A minibinder against a halobacterial MobA/VirD2-like nuclease domain

The target was a MobA/VirD2-like nuclease domain-containing protein from Halobacteria.

Target sequence: MTTYLDTDYRDTGSGDLVNYIGREGDTPVCDRADRPMSDERKEQFVEKSERHQFERHMIISPENGNDLSNDELGRETRKTMEQFTKGRPTATYAYSVHRDTEHPHAHVAMTGEKTDLYMDKGDIEETREHANERMVERSRYRNRRQEQERENERKNQEQELEDERRRASGRGR

Starting binder sequence: MTESSRRYARSSLKDISRSKKSLESKVRRLKQFSKKARKVFLQVALEEGGFPEEVVEALKELVK

Folding the sequences together gives this model.
């Protein structure tokens, strides 16, 4: 399984990308702190986009997206973007989770200085690989752990019932 | 391109092109993708067929 990443940029500063990614989204447009953005905060994002005259759009879609909730996909998108924005101090982003196709995906709107939003082929592949590690590989690990924990809980319940039967038998002497 | 990119393109194009939305809405949705991605979408549409003709024609314009 892998993760799809598509990205493009605009160097004319339309300023509308943050609103565009919210259209037909299954979640509201959220910031890096997982806060739904008010109209005022979206307007501030647009004003920043207009000042910088540079925007970048990303689409991130893991092949296992149907196994992820909106919250899980959103969280892993934020973690991917946290890593991407290290060393890119002017970069700011917003995102929305979409399920309007059979492939759940995140749309990410970014603005900032051109040098902080620039991506060569290596940057794109590194970001895709990091998203895949979080969304596909770690999801598989968590699912195996949850199944093991449920099995352990069943075994514990069976042991507790057996202990109760032993105590009842001893009490009835 | 890659088989993963082709699978994604086939599935996404199917969902977008065959929805009940207007052609204008479908075009707006396709424009969310990069030009590189739209070229892959068009390649898949031409090779496999079975997609609405109006969407394929619009996609030809979107890759220019």
């Amino acid at each position: 399984m892998t993760t799809y990443l598509d990205t493009d940029y605009r160097d004319t500063g339309s300023g509308d990308l943050v609103n565009y990614i919210g259209r037909e989204g299954d979640t509201p447009v959220c910031d890096r702190a997982d806060r739904p953005m008010s109209d005022e905060r979206k307007e501030q994002f647009v004003e920043k986009s207009e000042r910088h005259q540079f925007e970048r759009h990303m689409i991130i879609s893991p092949e296992n997206g149907n196994d992820l909730s909106n919250d899980e996909l959103g969280r892993e998108t934020r973690k991917t973007m946290e890593q991407f924005t290290k060393g890119r101090p002017t970069a700011t982003y917003a995102y929305s989770v979409h399920r309007d196709t059979e492939h759940p995906h995140a749309h990410v709107a970014m603005t900032g200085e051109k040098t902080d939003l620039y991506m060569d082929k290596g940057d794109i592949e590194e970001t895709r690989e990091h998203a895949n590690e979080r969304m596909v590989e770690r999801s598989r690990y968590r699912n195996r752990r949850q199944e093991q924990e449920r099995e352990n809980e069943r075994k514990n319940q069976e042991q507790e019932l057996e202990d109760e039967r032993r105590r009842a038998s001893g009490r009835g002497r | 391109m890659t088989e993963s990119s082709r699978r994604y393109a086939r599935s996404s194009l199917k969902d977008i092109s065959r929805s009940k939305k207007s052609l204008e809405s479908k075009v707006r949705r396709l424009k969310q993708f990069s030009k590189k991605a739209r070229k892959v979408f068009l390649q898949v549409a031409l090779e496999e067929g079975g997609f609405p003709e109006e969407v394929v024609e619009a996609l030809k314009e979107l890759v220019k």

All structures and effects on binding described here came from a prediction model, not from laboratory measurement.

The first substitution, p.Tyr8Val, left predicted binding to the target about unchanged. It traded a phenol ring in the binder's first helix for a small branched side chain. Neither version could be placed reliably on the target, and the starting design remained the incumbent, the best design so far.

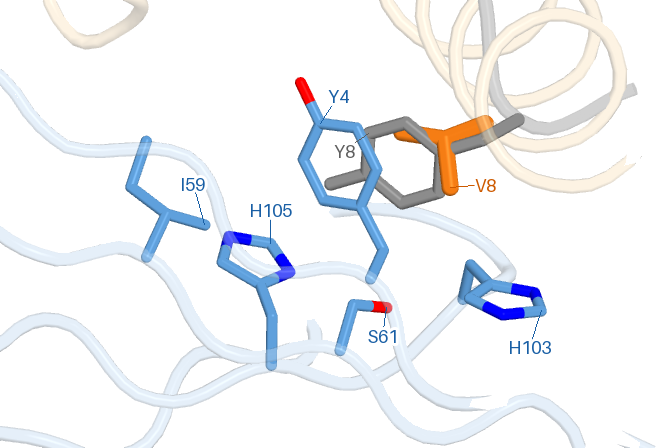
Binder substitution p.Tyr8Val, with the old side chain in gray, the new one in orange and target Tyr4, Ile59, Ser61, His103 and His105 in blue. In every panel, a dashed line is a polar contact in that particular model; the discussion ignores those that don't recur across predictions.

What p.Arg7Tyr produced was weaker predicted binding. The first helix lost a positive charge and gained a ring, but with no dependable binding mode before or after, no contact explained the decline.

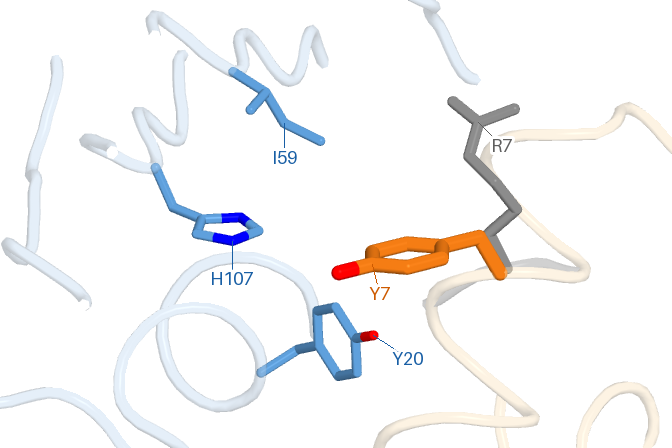
Substitution p.Arg7Tyr with target Tyr20, Ile59 and His107, the old binder superimposed on the new pose.

Modelling p.Ser34Tyr suggested poorer binding. A small hydroxyl-bearing residue in a binder loop became a bulky aromatic one, and the binder's placement stayed uncertain.

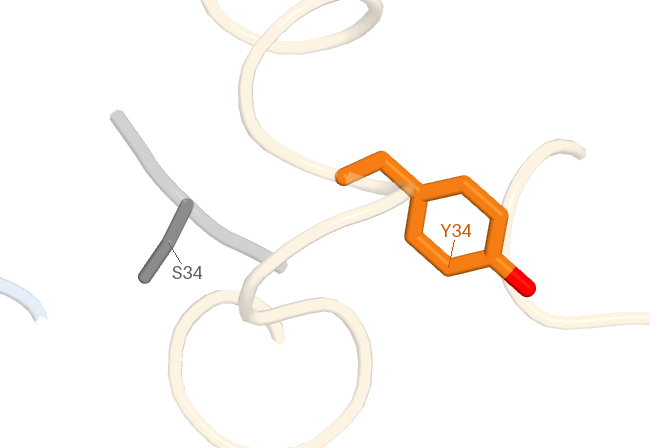
Substitution p.Ser34Tyr, the old binder superimposed on the new pose, with no target residue near enough to draw.

The combined p.Ser11Lys and p.Ser25Asp change hurt predicted binding. It added a positive charge to the first helix and a negative one to the second. The complex remained ill defined, and neither charge could be singled out.

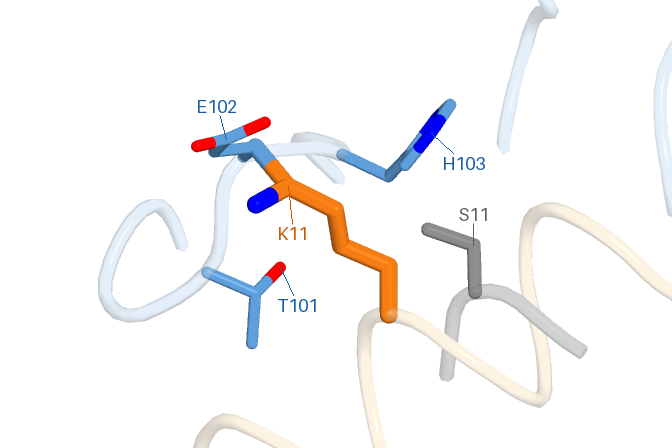
Substitution p.Ser11Lys beside target Thr101, Glu102 and His103.

The pair p.Lys21Arg and p.Arg29Glu, when placed in the incumbent, shifted computed binding unfavorably. The former kept a positive charge in a loop, while the latter reversed one in the second helix. There were again no trustworthy contacts to interpret, and the starting design was retained.

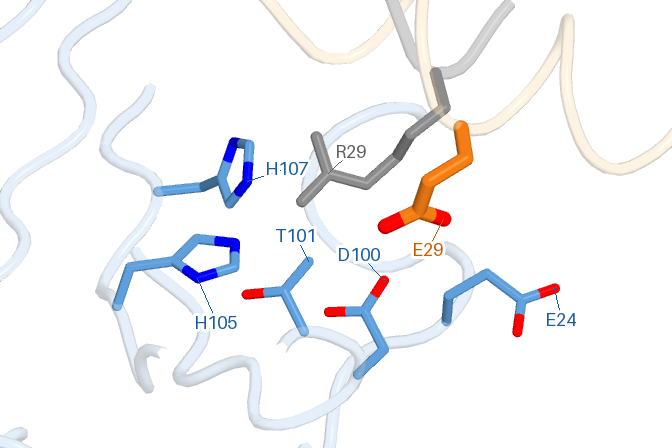
Substitution p.Arg29Glu with target Glu24, Asp100, Thr101, His105 and His107.

Under p.Tyr8Phe and p.Arg28Tyr, the binder's predicted affinity moved upward, and this candidate became the incumbent. A defined binding mode now appeared. Binder Phe8 lay against target Tyr4, Ile59, Ser61 and His105, all in strands, while binder Tyr28, in the second helix, hydrogen-bonded to target Asp16 and rested on target Tyr20. Removing the hydroxyl at position 8 may have made that ring easier to bury, and tyrosine at position 28 offered both a flat surface and a hydrogen-bond donor. The gain could be assigned only to the pair.

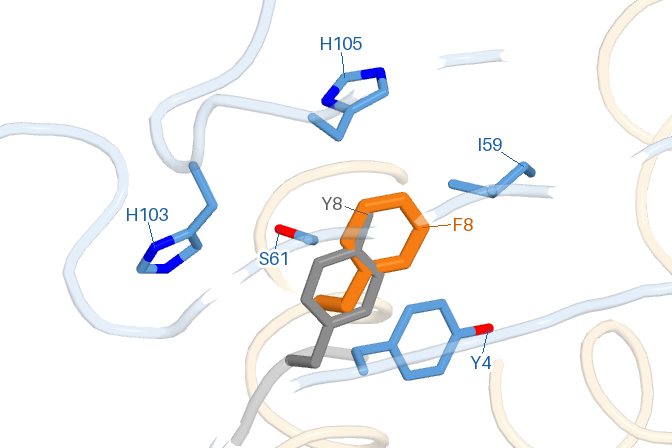
Substitution p.Tyr8Phe among target Tyr4, Ile59, Ser61, His103 and His105.

Together, p.Phe8Trp and p.Tyr28Arg greatly weakened predicted binding, and the defined binding mode disappeared. Tryptophan may have been too large for the site around target Ile59, while the return to arginine removed the phenol that had engaged target Asp16 and Tyr20. Either or both could have been responsible.

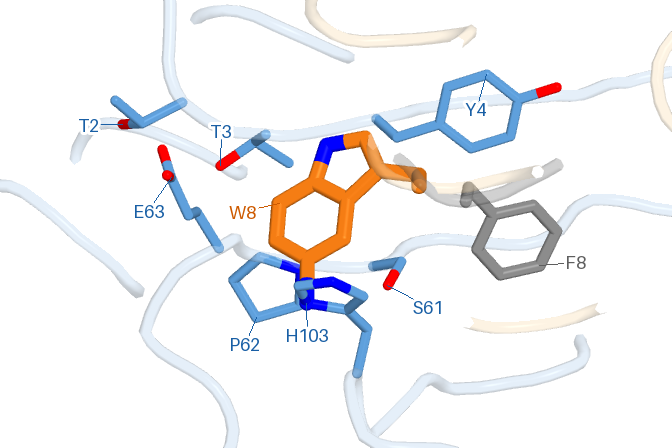
Substitution p.Phe8Trp with target Tyr4, Ser61, Pro62, Glu63 and His103.

What p.Phe33Leu produced was far weaker modelled binding. Binder Phe33, in a loop, had leaned on target Ile59, and with leucine the binder had no reliable placement. Since both side chains are hydrophobic, the size or flat face of the ring probably mattered.

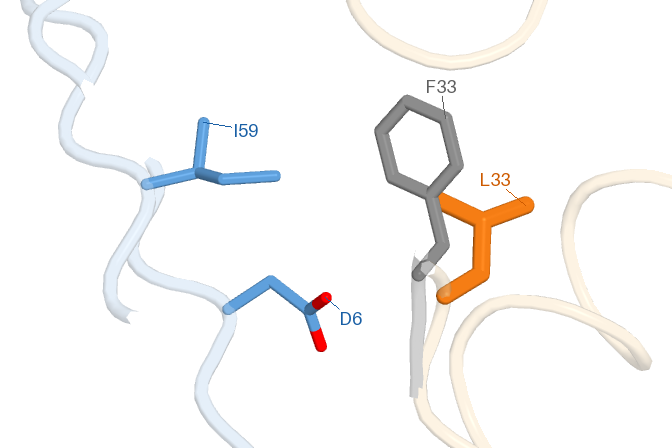
Substitution p.Phe33Leu with target Asp6 and Ile59, the candidate superimposed on the earlier pose.

Evaluating p.Ser11His with p.Ala37Tyr suggested much poorer binding in the model, with no settled arrangement of the two chains. Binder Ser11 had hydrogen-bonded to target Thr101 and the backbone of target Glu102, and had contacted target His103. Binder Ala37, in the third helix, had only grazed target Tyr4 and Asp6. A ring at either position might have crowded the interface.

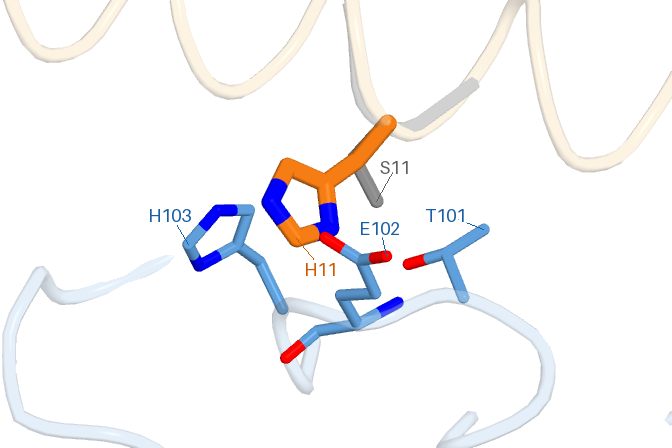
Substitution p.Ser11His with target Thr101, Glu102 and His103, the candidate superimposed on the earlier pose.

The p.Ser25Tyr change hurt predicted binding. Binder Ser25, in the second helix, had made only glancing contact with target Arg23. Although tyrosine can stack against arginine, this candidate could not be positioned with confidence, and so slight an original contact did little to explain why.

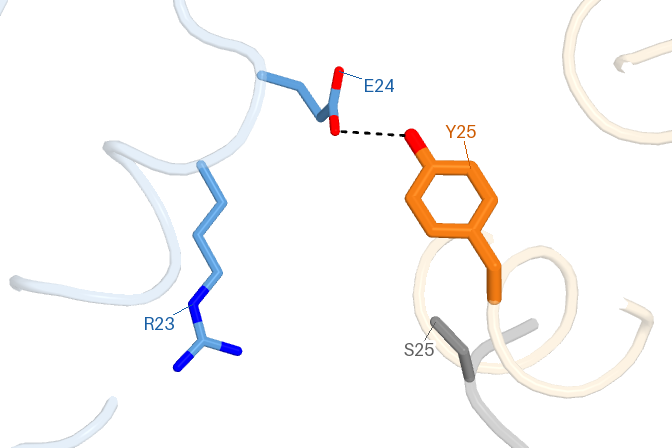
Substitution p.Ser25Tyr beside target Arg23 and Glu24.

Placed together in the incumbent, p.Tyr28Phe and p.Ala37Ile shifted computed binding very unfavorably and left the complex unresolved. Phenylalanine kept the ring that had met target Tyr20 but lacked the hydroxyl for target Asp16, and isoleucine added bulk near target Tyr4 and Asp6. A lost hydrogen bond and crowding were both plausible causes.

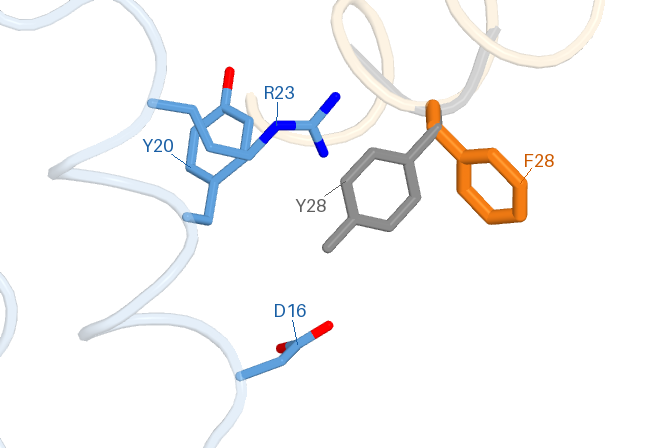
Substitution p.Tyr28Phe with target Asp16, Tyr20 and Arg23, the candidate superimposed on the earlier pose.

Under p.Asp15Ala, predicted affinity rose, and the substitution was carried forward. Binder Asp15, in the first helix, had touched target Thr101 while holding its negative charge close to that of target Asp100. Alanine kept the contact without the charge, so relief of repulsion was the likely benefit. The improvement came even though binder Ser11 lost its hydrogen bonds to target Thr101 and the Glu102 backbone.

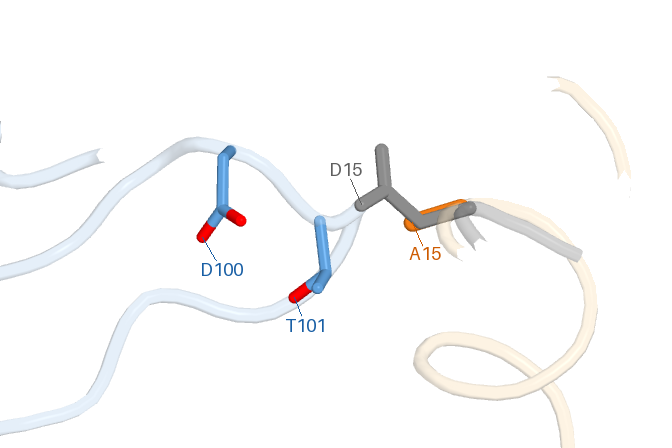
Substitution p.Asp15Ala beside target Asp100 and Thr101.

The substitutions p.Leu30Gly and p.Gln32Tyr, both in the second helix, weakened predicted binding. Binder position 30 had no persistent target contact in either form. Binder Tyr32 kept glutamine's contact with target Tyr20 and its backbone hydrogen bond to target His57, but exchanged a hydrogen bond to target Arg10 for packing against Arg10 and Leu17. Binder Lys21 also gained contact with target Glu24, and the backbone of binder Arg29 bonded to target Tyr20. These additions may have been outweighed by the lost hydrogen bond or by glycine's tendency to loosen a helix.

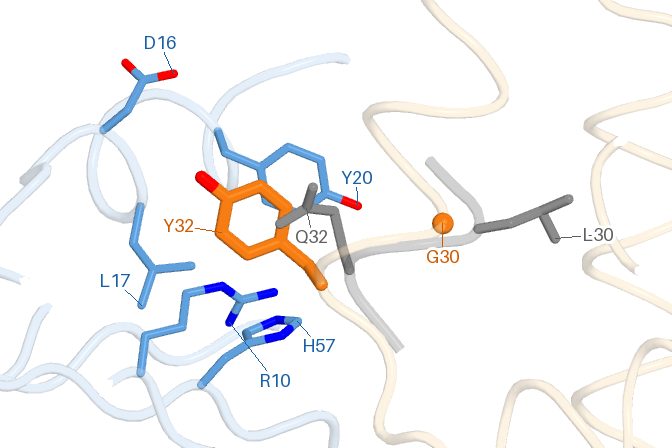
Substitutions p.Gln32Tyr and p.Leu30Gly with target Arg10, Asp16, Leu17, Tyr20 and His57.

What p.Phe8His produced was much weaker computed binding. The contacts of binder Phe8 with target Tyr4, Ile59, Ser61 and His105 gave way to an uncertain placement. This candidate isolated position 8, and since histidine is smaller and more polar, it suggested that the site preferred a nonpolar ring.

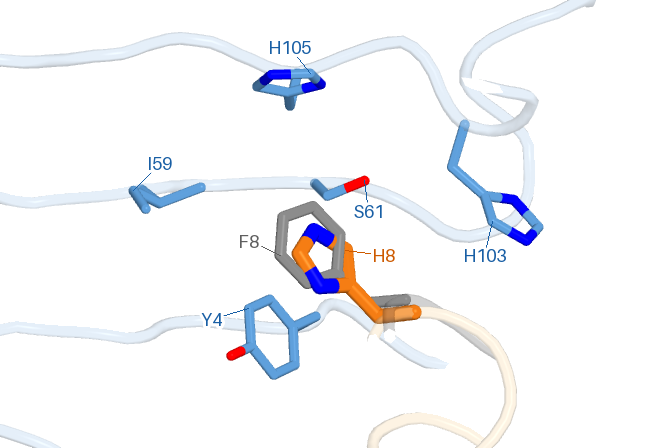
Substitution p.Phe8His among target Tyr4, Ile59, Ser61, His103 and His105.

Modelling p.Ser4Tyr suggested far better binding, and this candidate became the incumbent. Binder Ser4, early in the first helix, had touched only target Tyr4. The new ring reached target Thr2, Tyr4, Ser61, Pro62, Glu63 and His103, and the residue hydrogen-bonded to target Ser61 and the Pro62 backbone. Tyrosine apparently filled space that serine had left empty and carried a hydroxyl out to new partners. Nearby, binder Phe8 gained contact with target His103, and binder Ser11 recovered its bond to the target Glu102 backbone. In exchange, binder Arg7 and Ser11 ceased packing against target His103, as did Arg7 against target Glu63.

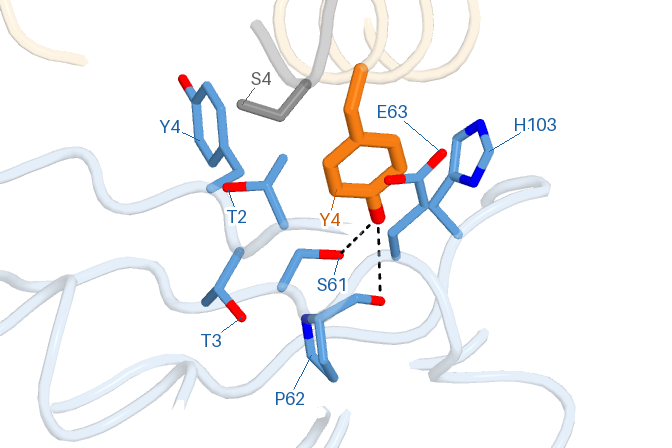
Substitution p.Ser4Tyr with target Thr2, Tyr4, Ser61, Pro62, Glu63 and His103.

The p.Ser11Gln change hurt predicted binding severely. Binder Ser11 had sat against target Glu102 and bonded to its backbone, whereas glutamine lay against target His103. Packing was also lost between binder Tyr4 and target Ser61, binder Ser5 and target Tyr4, and binder Phe8 and target Ile59. The longer side chain seemed to have nudged the first helix out of its seat.

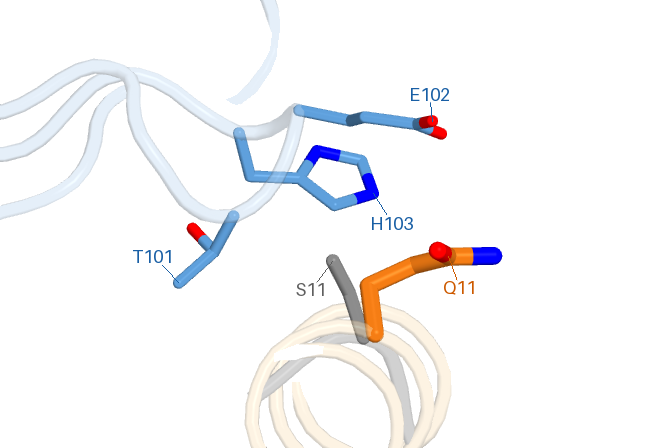
Substitution p.Ser11Gln beside target Thr101, Glu102 and His103.

Under p.Tyr4Thr and p.Ser34Lys, expected affinity fell steeply, and no dependable binding mode remained. Threonine was probably too short to reproduce the bonds from binder Tyr4 to target Ser61 and Pro62. Binder Ser34 had hydrogen-bonded to target Asp6 through both backbone and side chain, and had contacted target Asp8. Lysine offered those acids a complementary charge but removed the hydroxyl. The two effects could not be separated.

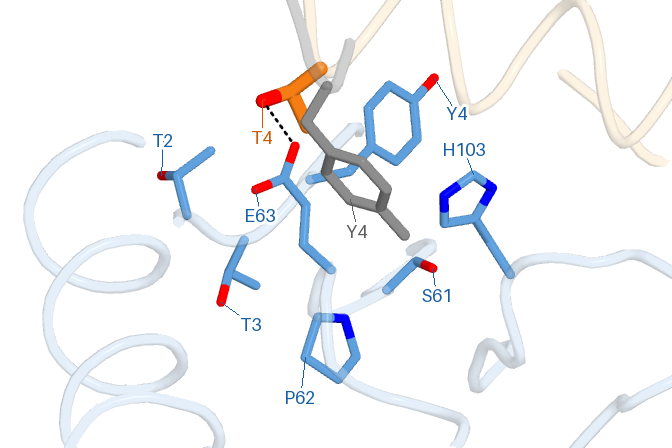
Substitution p.Tyr4Thr with target Thr2, Tyr4, Ser61, Pro62, Glu63 and His103.

The best design overall carried p.Ser4Tyr, p.Tyr8Phe, p.Asp15Ala and p.Arg28Tyr. It had a confidently modelled interface and was predicted to bind far better than the start.

Final binder sequence: MTEYSRRFARSSLKAISRSKKSLESKVYRLKQFSKKARKVFLQVALEEGGFPEEVVEALKELVK

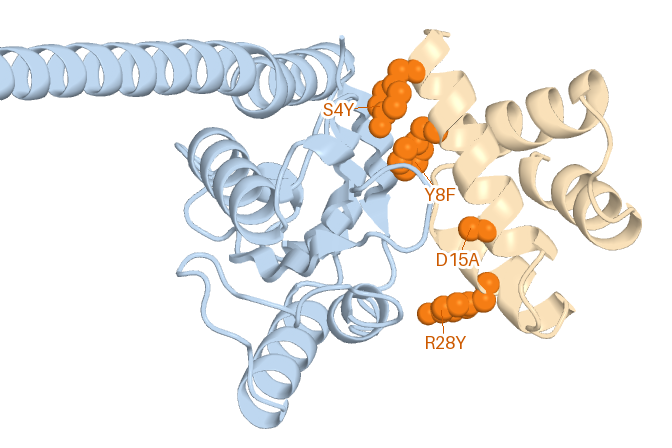
The whole final complex, with the target in pale blue, the binder in pale orange and side chains that differ from the start as orange spheres.

The predictions favored a binder that laid aromatic side chains across the target's strands and adjoining loops. Tyrosine at binder position 4 combined broad packing with hydrogen bonds to target Ser61 and Pro62, while phenylalanines at positions 8 and 33 both met target Ile59. Facing the target loop from Asp100 to His103, small uncharged residues were preferred, serine at position 11 and alanine at 15.

The favored design also used binder Tyr28, Gln32 and Ser34 to hydrogen-bond to target Asp16, Arg10 and Asp6, respectively, although no candidate isolated those bonds. Salt bridges joined binder Arg7, Lys21 and Arg29 to target Glu63, Glu24 and Asp100, in that order, suggesting that positive charges suited these acidic loops.

The predictions argued against an acid at binder position 15, histidine at 8, leucine at 33, tyrosine at 25 and a short side chain at 4. They also disfavored anything tried that was larger than serine at 11. Bulk at position 37 and glycine at 30 were suspect too, but only on the evidence of paired substitutions.